# Fitting two helices against bacterioferritin

A lone tyrosine stands among the valines, isoleucines and leucines of this site on bacterioferritin, with acidic residues and a long loop at the margins. The starting 94-residue minibinder was modelled with two helices lying across that surface. All structures and outcomes here came from computer prediction, and real binding may differ.

Target sequence: MNSENIPSPGKESIINGLNQDLAREYKAIIQYVVFSSTLKGAEYGNIAEQLEKHASDELEHALKVAKQIDYLGGTPTMKSEEAKPSENPKEMLEIDLRAEQETIRNYRERIRQAEEAGEYALSEVLRGIIAQEQDHEIDLKDALGLR

Starting binder: DEKRKKIILDLFKVAKKIFKLFLKLFETFGEDFDDDSDGNFEFVSPFLVRLIKELIEVFIKFFAKKYGLDPEEVEELKKLLLMFIIYFFLERLN

Backbone model:
């Protein structure tokens, strides 16, 4: 038995949620890399560059989340959520937008869980992440003409 | 044919971005490497190797689904992706 690896019931729930968040981060990396590489059209050049930067941000998020899972006594998952393919530029951006909105909702709940459990260092990490996800959502809405 | 050319071009673009992501990881941990007292580095090194391997597999699976590739085509894709990544790595060295 590893003494630092006996999570309380509240910690176990947080670890499970963080692993869902981590799996979603892997999906985000895949979608941003592929869509930024295959998005066609001169009008999409700016957003395609932004998607590449978004992929880099999601990789950093994944590393931060994995580190938190490990600290809490969990095992970071290596399994990704299933990424959704597309050939249509507008649909690509809509897929990314919906994914960001889901991610924001889930990180909001994870922050609540963390603070309720007194995991303030975790909460601080997640607050930094959710702020970047909001920036991603704004970029995607701007590209789609929804703001 | 034209479909095959499109797939190869898209794969090349993906490989370049994957290489950039991997390079960022190496640069980040190269800087942490000399610190040696950083509690981060033991966790990150083995995890990163596994993560890179798994992301490559997930990229291949996603790409194969996107273009409807059969298993033989998937094997070709894996080899080509690896060749492109190695090419970018070698090009970076000189």
């Amino acid at each position: 038995m590893n003494s630092e690896n006996i999570p309380s019931p509240g910690k176990e729930s947080i670890i499970n949620g963080l692993n869902q968040d981590l799996a979603r981060e892997y999906k985000a990396i895949i979608q941003y890399v592929v869509f930024s590489s295959t998005l066609k059209g001169a009008e999409y050049g700016n957003i395609a560059e932004q998607l590449e930067k978004h992929a880099s941000d999601e990789l950093e998020h994944a590393l931060k989340v994995a580190k938190q899972i490990d600290y809490l006594g969990g095992t970071p998952t290596m399994k990704s959520e299933e990424a959704k393919p597309s050939e249509n530029p507008k649909e690509m951006l809509e897929i990314d937008l919906r994914a960001e909105q889901e991610t924001i909702r889930n990180y909001r709940e994870r922050i609540r869980q963390a603070e309720e459990a007194g995991e303030y260092a975790l909460s601080e990490v997640l607050r930094g992440i959710i702020a970047q996800e909001q920036d991603h959502e704004i970029d995607l809405k701007d590209a789609l003409g929804l703001r | 044919d034209e479909k095959r050319k499109k797939i190869i071009l898209d794969l090349f673009k993906v490989a370049k971005k994957i290489f950039k992501l991997f390079l960022k990881l190496f640069e980040t941990f190269g800087e942490d490497f000399d610190d040696d007292s950083d509690g981060n580095f033991e966790f990150v090194s083995p995890f990163l190797v596994r993560l890179i391997k798994e992301l490559i597999e997930v990229f291949i699976k996603f790409f194969a689904k996107k273009y409807g590739l059969d298993p033989e085509e998937v094997e070709e894709l894996k080899k080509l992706l690896l060749m492109f990544i190695i090419y970018f790595f070698l090009e970076r060295l000189n």

Each variant made several swaps in the binder and was compared with the parent sequence, the best design up to that point.

## Helix 1 and the surface near Glu52

The first variant combined V14W, K20N, K24Y and F43Q. Binder Lys20 and Lys24 had formed salt bridges with target Glu52 and Glu60, Phe43 had rested on Asp70 and Pro76, and Val14 had grazed the target. The calculation strongly disfavored it. No reliable complex emerged, perhaps because of the lost charges or the bulky tryptophan.

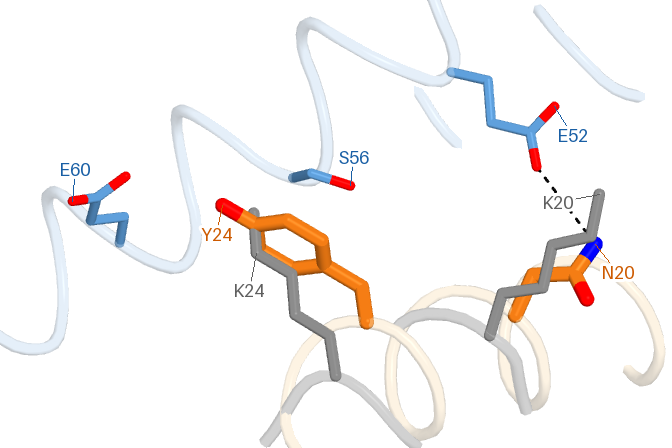
K24Y and K20N near target Glu52, Ser56 and Glu60, with old side chains gray, new ones orange and target residues blue. These views use one predicted model apiece and draw its polar contacts as dashes; the text follows the consensus of the predictions, so the two can differ.

Next came L21F, F29A and K66R. Binder Leu21 had sat against target Ala55, Ser56 and Leu59, Phe29 had brushed Leu63, and Lys66 had bonded to Glu87 and the Ser86 backbone. This was expected to be a much weaker binder. Its placement was uncertain, though a ring may have been too large for the leucine's space.

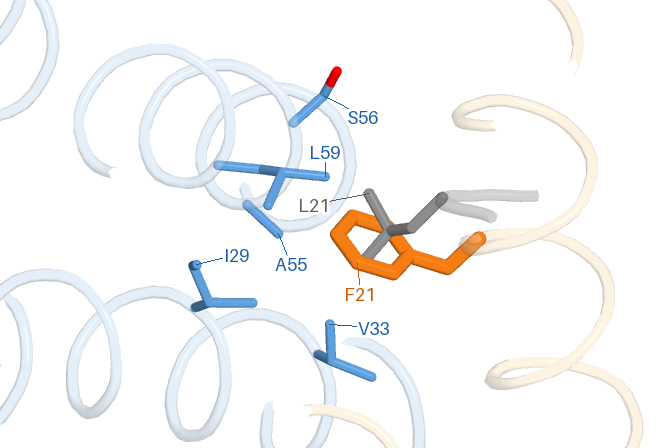
L21F beside target Ala55, Ser56 and Leu59.

K13Y, L21Y, F47Y and F59G changed that leucine along with binder Lys13, which had leaned on target Ser37. Binder Phe47 had covered Leu63, Ala66, Pro76 and Met78, and Phe59 had covered Ile30, Val33 and Val34. The calculation came down heavily against the set. It found no dependable pose, plausibly because several hydrophobic contacts were disturbed together.

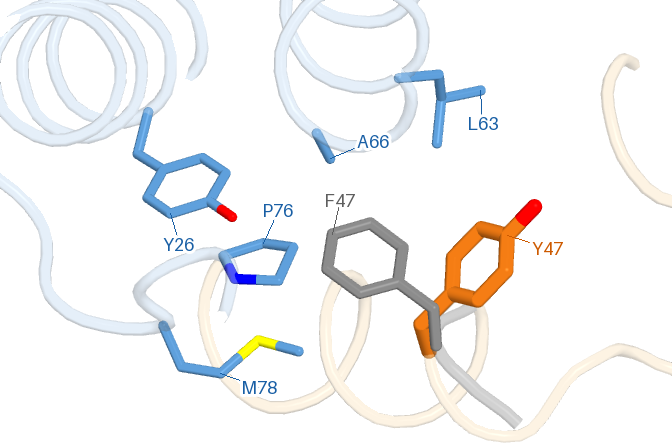
F47Y, overlaid on the parent's pose, among target Leu63, Ala66, Pro76 and Met78.

## The margins at Pro76 and Ser37

N40T, F43M and L55K replaced binder Phe43, on target Asp70 and Pro76, and residues that had only skimmed Lys67 and Ile30. A far weaker binder was predicted. The model could not place it convincingly, and a charge beside nonpolar Ile30 was one possible cause.

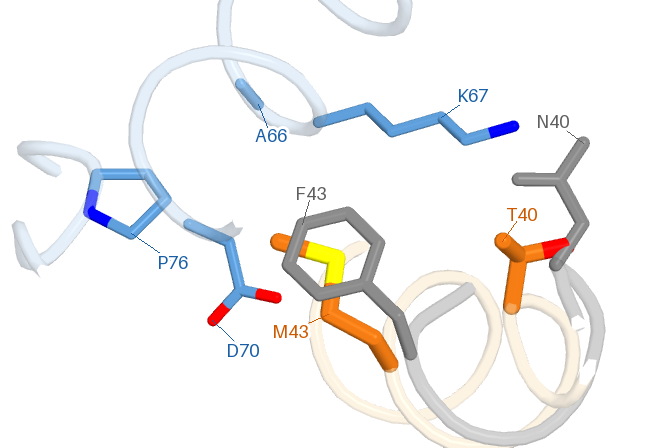
F43M and N40T near target Lys67, Asp70 and Pro76.

Another variant carried K17I, F19V, F43I and F62N. Binder Lys17 had lain along target Ser36 and Ser37 and paired with Glu52, while Phe19 had no lasting contact. Phe43 had met Asp70 and Pro76, and Phe62 had spanned Ile30, Val34 and the Ala83–Pro85 loop. It was strongly disfavored by the calculation, with no trustworthy structure to show why.

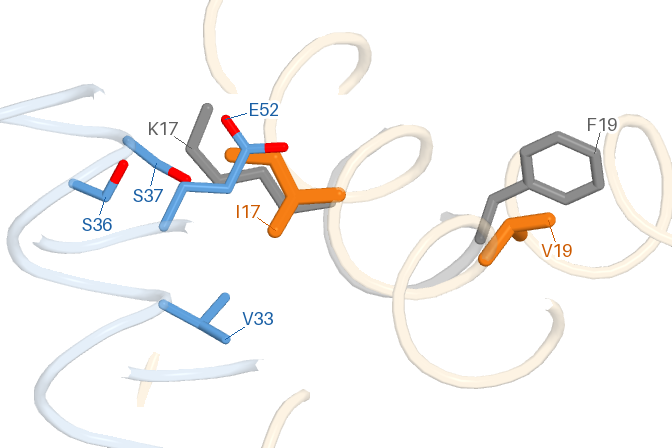
K17I and F19V with target Val33, Ser36, Ser37 and Glu52.

D10Q, K17Q, K24H and L55K altered binder residues that had touched target Thr38, Glu52, Glu60 and, lightly, Ile30. Predicted binding fell steeply, and the pose was unresolved. Giving up the salt bridges may have hurt, as may the repeated lysine at position 55.

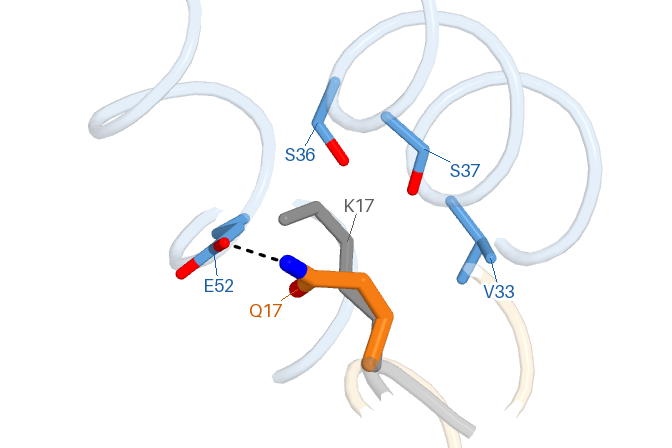
K17Q facing target Ser36, Ser37 and Glu52.

## Helix 2 across Ile30 and Met78

K20S, F43K and V58N came together. Binder Lys20 had paired with target Glu52, Phe43 had lain on Asp70 and Pro76, and Val58 had touched Ile30 and Ser80. The calculation strongly favored this variant, which became the parent sequence.

Binder Ser20 hardly reached Glu52, Lys43 made no lasting contact, and Asn58 stayed on Ile30. Binder Leu51 gained target Met78, while Phe47 left Leu63. These mostly lost contacts did not explain the improvement, but suggested that the Lys20 salt bridge and Phe43 ring were dispensable.

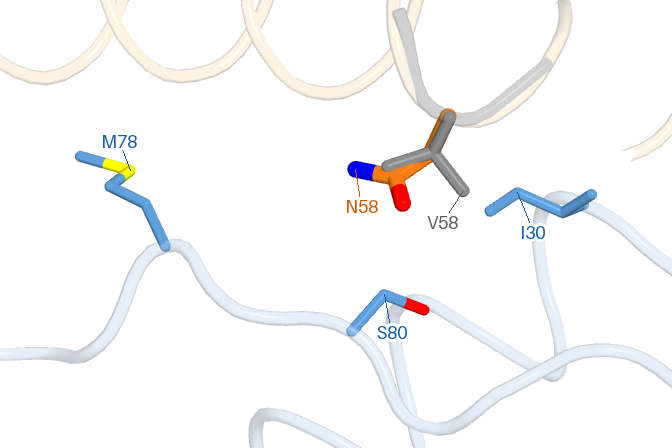
V58N near target Ile30, Met78 and Ser80.

I18Q, L21A, F47M and L48K followed. Binder Leu21 had packed against target Ser56 and Leu59, and Phe47 against Ala66, Pro76 and Met78, while Ile18 and Leu48 had grazed Val33 and Leu63. The result was expected to be a much weaker binder. No credible pose remained, possibly because so much nonpolar surface had been removed or reshaped.

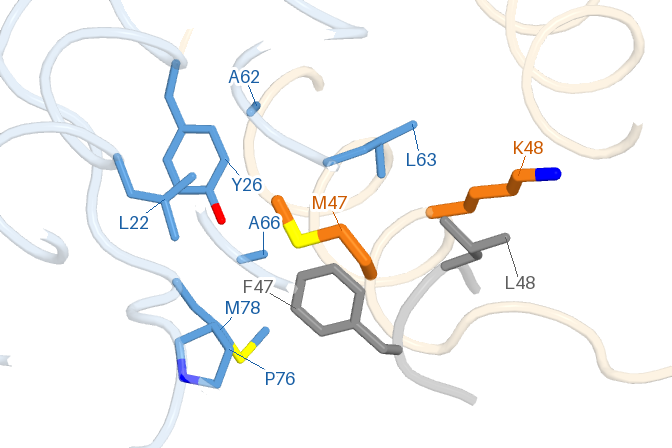
F47M and L48K near target Tyr26, Leu63, Pro76 and Met78.

## The Val34 and Leu59 patches

F59A, F62Y and Y67E changed binder Phe59, on target Ile30, Val33 and Val34; Phe62, between that helix and the loop; and Tyr67, just reaching Glu87. The calculation was essentially indifferent, and the parent sequence stayed.

Binder Ala59 barely met Ile30, and Glu67 approached the like-charged Glu87. Tyr62, however, packed on Val34 and Pro85 and hydrogen-bonded to the Ser86 backbone, while binder Val14 and Lys17 settled onto Val33. Those gains may have offset the missing ring.

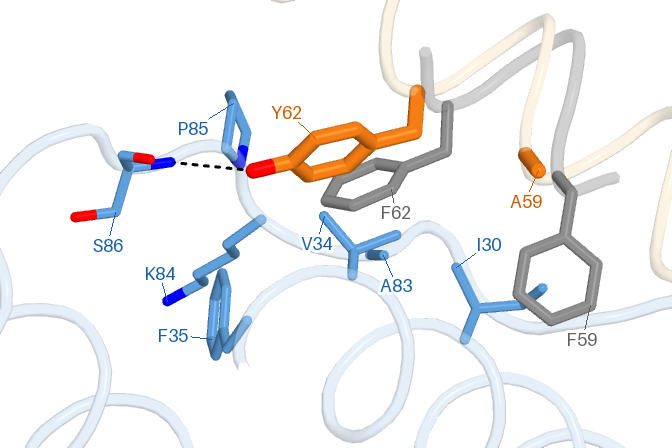
F62Y and F59A beside target Ile30, Val34, Pro85 and Ser86.

With K13E, I18L and L21K, the swaps fell on binder residues that had contacted target Ser37, Val33 (faintly), and Ser56 and Leu59, respectively. The calculation disfavored them by a wide margin. The pose was uncertain, but a charge pressed against Leu59 would plausibly be costly.

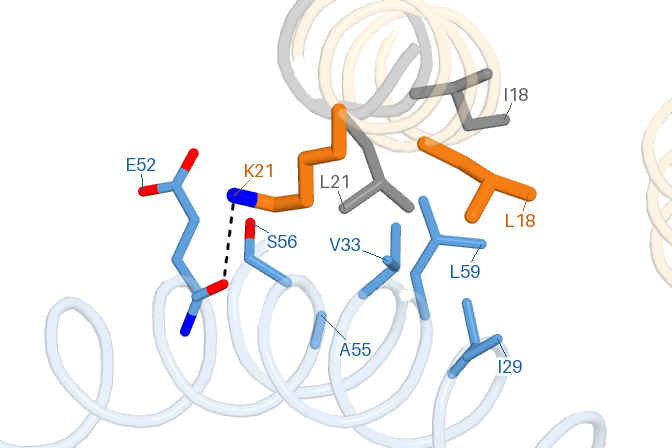
L21K and I18L near target Val33, Ser56 and Leu59.

L21Q, E54K and F59L replaced binder Leu21 on target Ser56 and Leu59, Glu54 on Met78, and Phe59 on Ile30, Val33 and Val34. Again a much weaker binder was expected, with no settled complex. Since alanine had been tolerated at position 59, albeit in different company, suspicion leaned toward position 21.

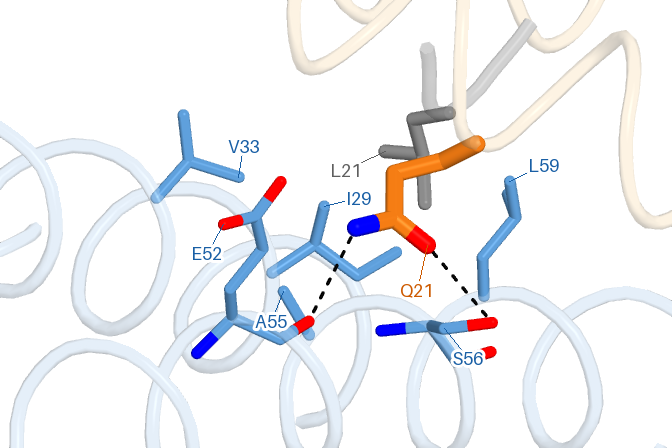
L21Q beside target Ala55, Ser56 and Leu59.

## The Ala83 loop and the Leu63 flank

T28M, N40M, K43I and F62N changed binder positions 28, 40 and 43, which had no lasting target contact, and Phe62, which had bridged target Ile30, Val34 and Ala83–Pro85. This variant was expected to be a stronger binder and became the parent sequence.

Binder Met28 reached Glu60 and Leu63, and Asn62 kept Ile30 and Ala83 while hydrogen-bonding to the Ala83 backbone. Met40 and Ile43 stayed clear. Extra nonpolar cover and an amide suited to exposed backbone may both have helped. Ile43 and Asn62 had also appeared in a strongly disfavored variant, so context evidently mattered.

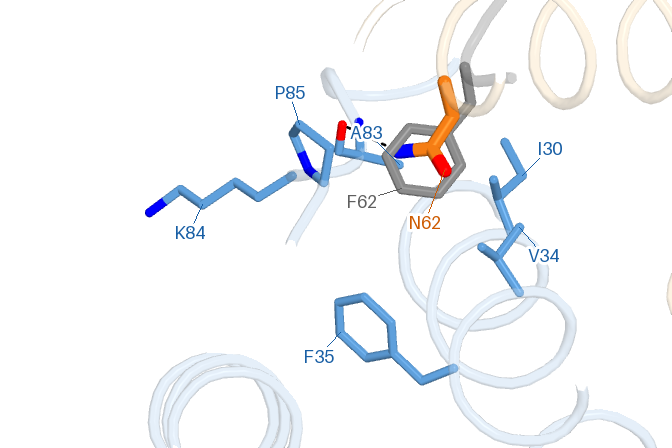
F62N between target Ile30 and the Ala83–Pro85 loop.

Then came K17I, D32L and K66M. Binder Lys17 had touched target Val33, Ser36, Ser37 and Glu52, Asp32 had no regular partner, and Lys66 had met Thr38, Glu87 and the Ser86 backbone. Predicted binding was about level, so the swaps were not kept.

Binder Ile17 retained Val33 and Glu52, Leu32 reached Leu63 and Lys67, and Met66 added Val34. The new packing may have been cancelled by losing the Ser86 hydrogen bond and binder Lys6's salt bridge with Glu87.

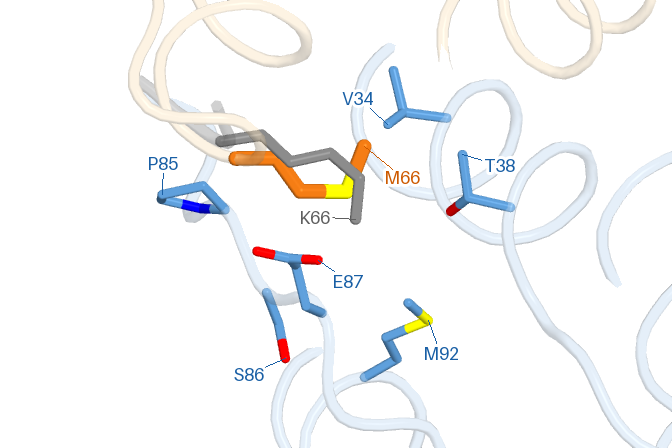
K66M among target Val34, Thr38, Ser86 and Glu87.

V14L, M28F, E54D and F59V altered binder Met28, on target Glu60 and Leu63, and Phe59, on Ile30, Val33 and Val34. Val14 and Glu54 had made only glancing contacts. The calculation strongly disfavored the combination.

Binder Leu14 packed on Val33, Val34 and Ser37, but Phe28 kept only Leu63 and Val59 only Ile30, while Asp54 still skimmed Met78. Binder Lys6 lost its salt bridge and Lys24 its hydrogen bond to Ser56, though Lys17 paired with Glu52. The losses may have accumulated, since shrinking position 59 had not always been costly.

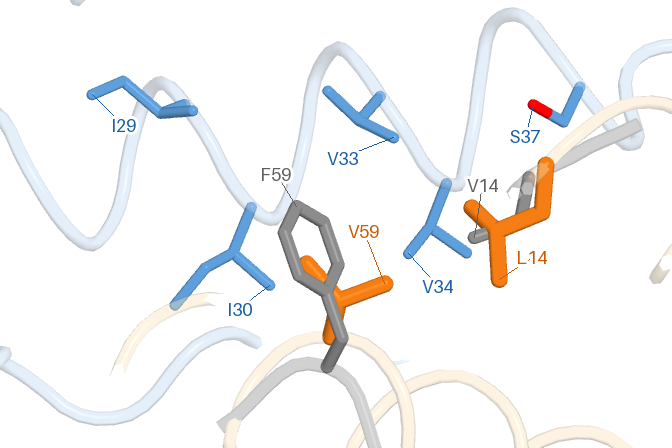
F59V and V14L near target Ile30, Val33, Val34 and Ser37.

K17N, L25M, K65N and K66N replaced binder Lys17 near target Ser36 and Ser37, Leu25 on Leu59 and Leu63, Lys65 paired with Glu82, and Lys66 at Ser86 and Glu87. The calculation showed no real preference, leaving the parent sequence in place.

Binder Asn17 hydrogen-bonded to both Ser36 and Ser37, and Met25 preserved the leucine contacts. Asn65 and Asn66 rested on Pro85, with Asn66 still bonding to the Ser86 backbone. Neutral hydrogen bonds apparently compensated for lost salt bridges.

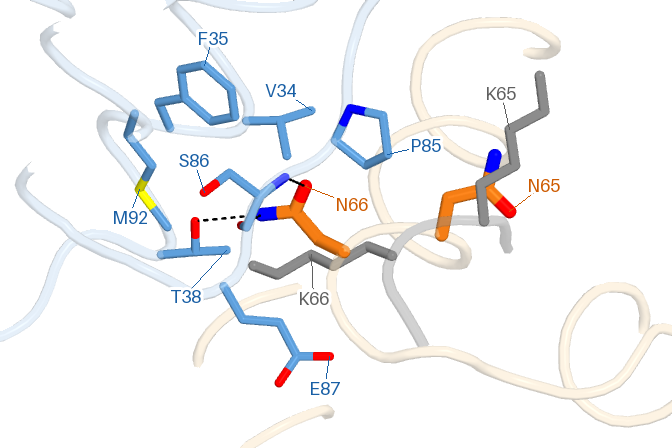
K66N and K65N near target Pro85, Ser86 and Glu87.

L21Q, M28L, F47A and K66N changed binder Leu21 on target Ser56 and Leu59, Met28 on Glu60 and Leu63, Phe47 on Pro76 and Met78, and Lys66 at the loop. A far weaker binder was predicted, without a reliable pose. Asn66 had been tolerated before, making the hydrophobic positions likelier causes.

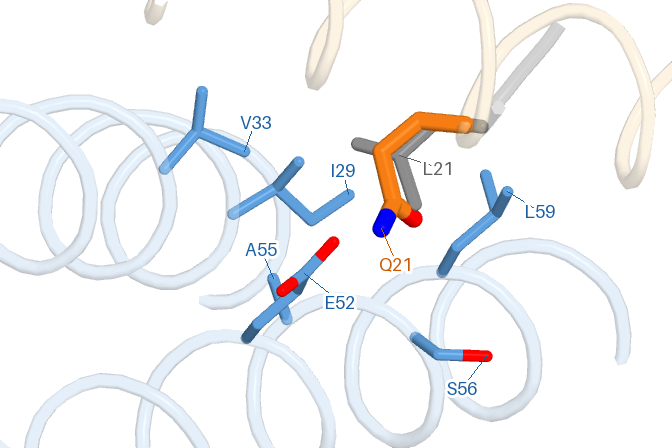
L21Q against target Ser56 and Leu59.

## What the site asks for

The best design carried K20S, T28M, N40M, F43I, V58N and F62N. It was strongly favored over the start by the calculation, with a confidently predicted interface.

Final binder: DEKRKKIILDLFKVAKKIFSLFLKLFEMFGEDFDDDSDGMFEIVSPFLVRLIKELIENFIKNFAKKYGLDPEEVEELKKLLLMFIIYFFLERLN

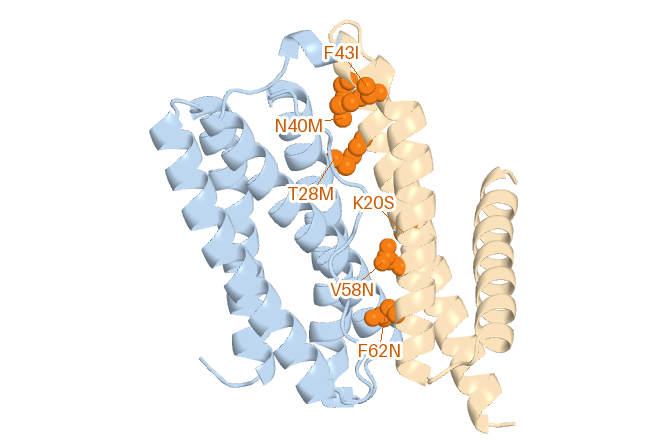
The final complex, with the target pale blue, the binder pale orange and side chains differing from the start as orange spheres.

The predictions favored a hydrophobic center: binder Leu21 on target Leu59, leucine or methionine at 25 and methionine at 28 by Leu63, Phe47 on Pro76 and Met78, and Leu51 on Tyr26. Phe59 covered Ile30, Val33 and Val34, though one variant managed with alanine.

At the edges, they favored binder Lys24 beside target Glu60, and hydrogen-bonding side chains such as Asn62 and Lys66 along the loop backbone. Binder positions 17, 65 and 66 accepted neutral residues, and position 43 needed no contact.

The predictions argued against replacing binder Leu21 or Phe47, or putting lysine at 55. Every such variant lost its pose, although each also carried other swaps.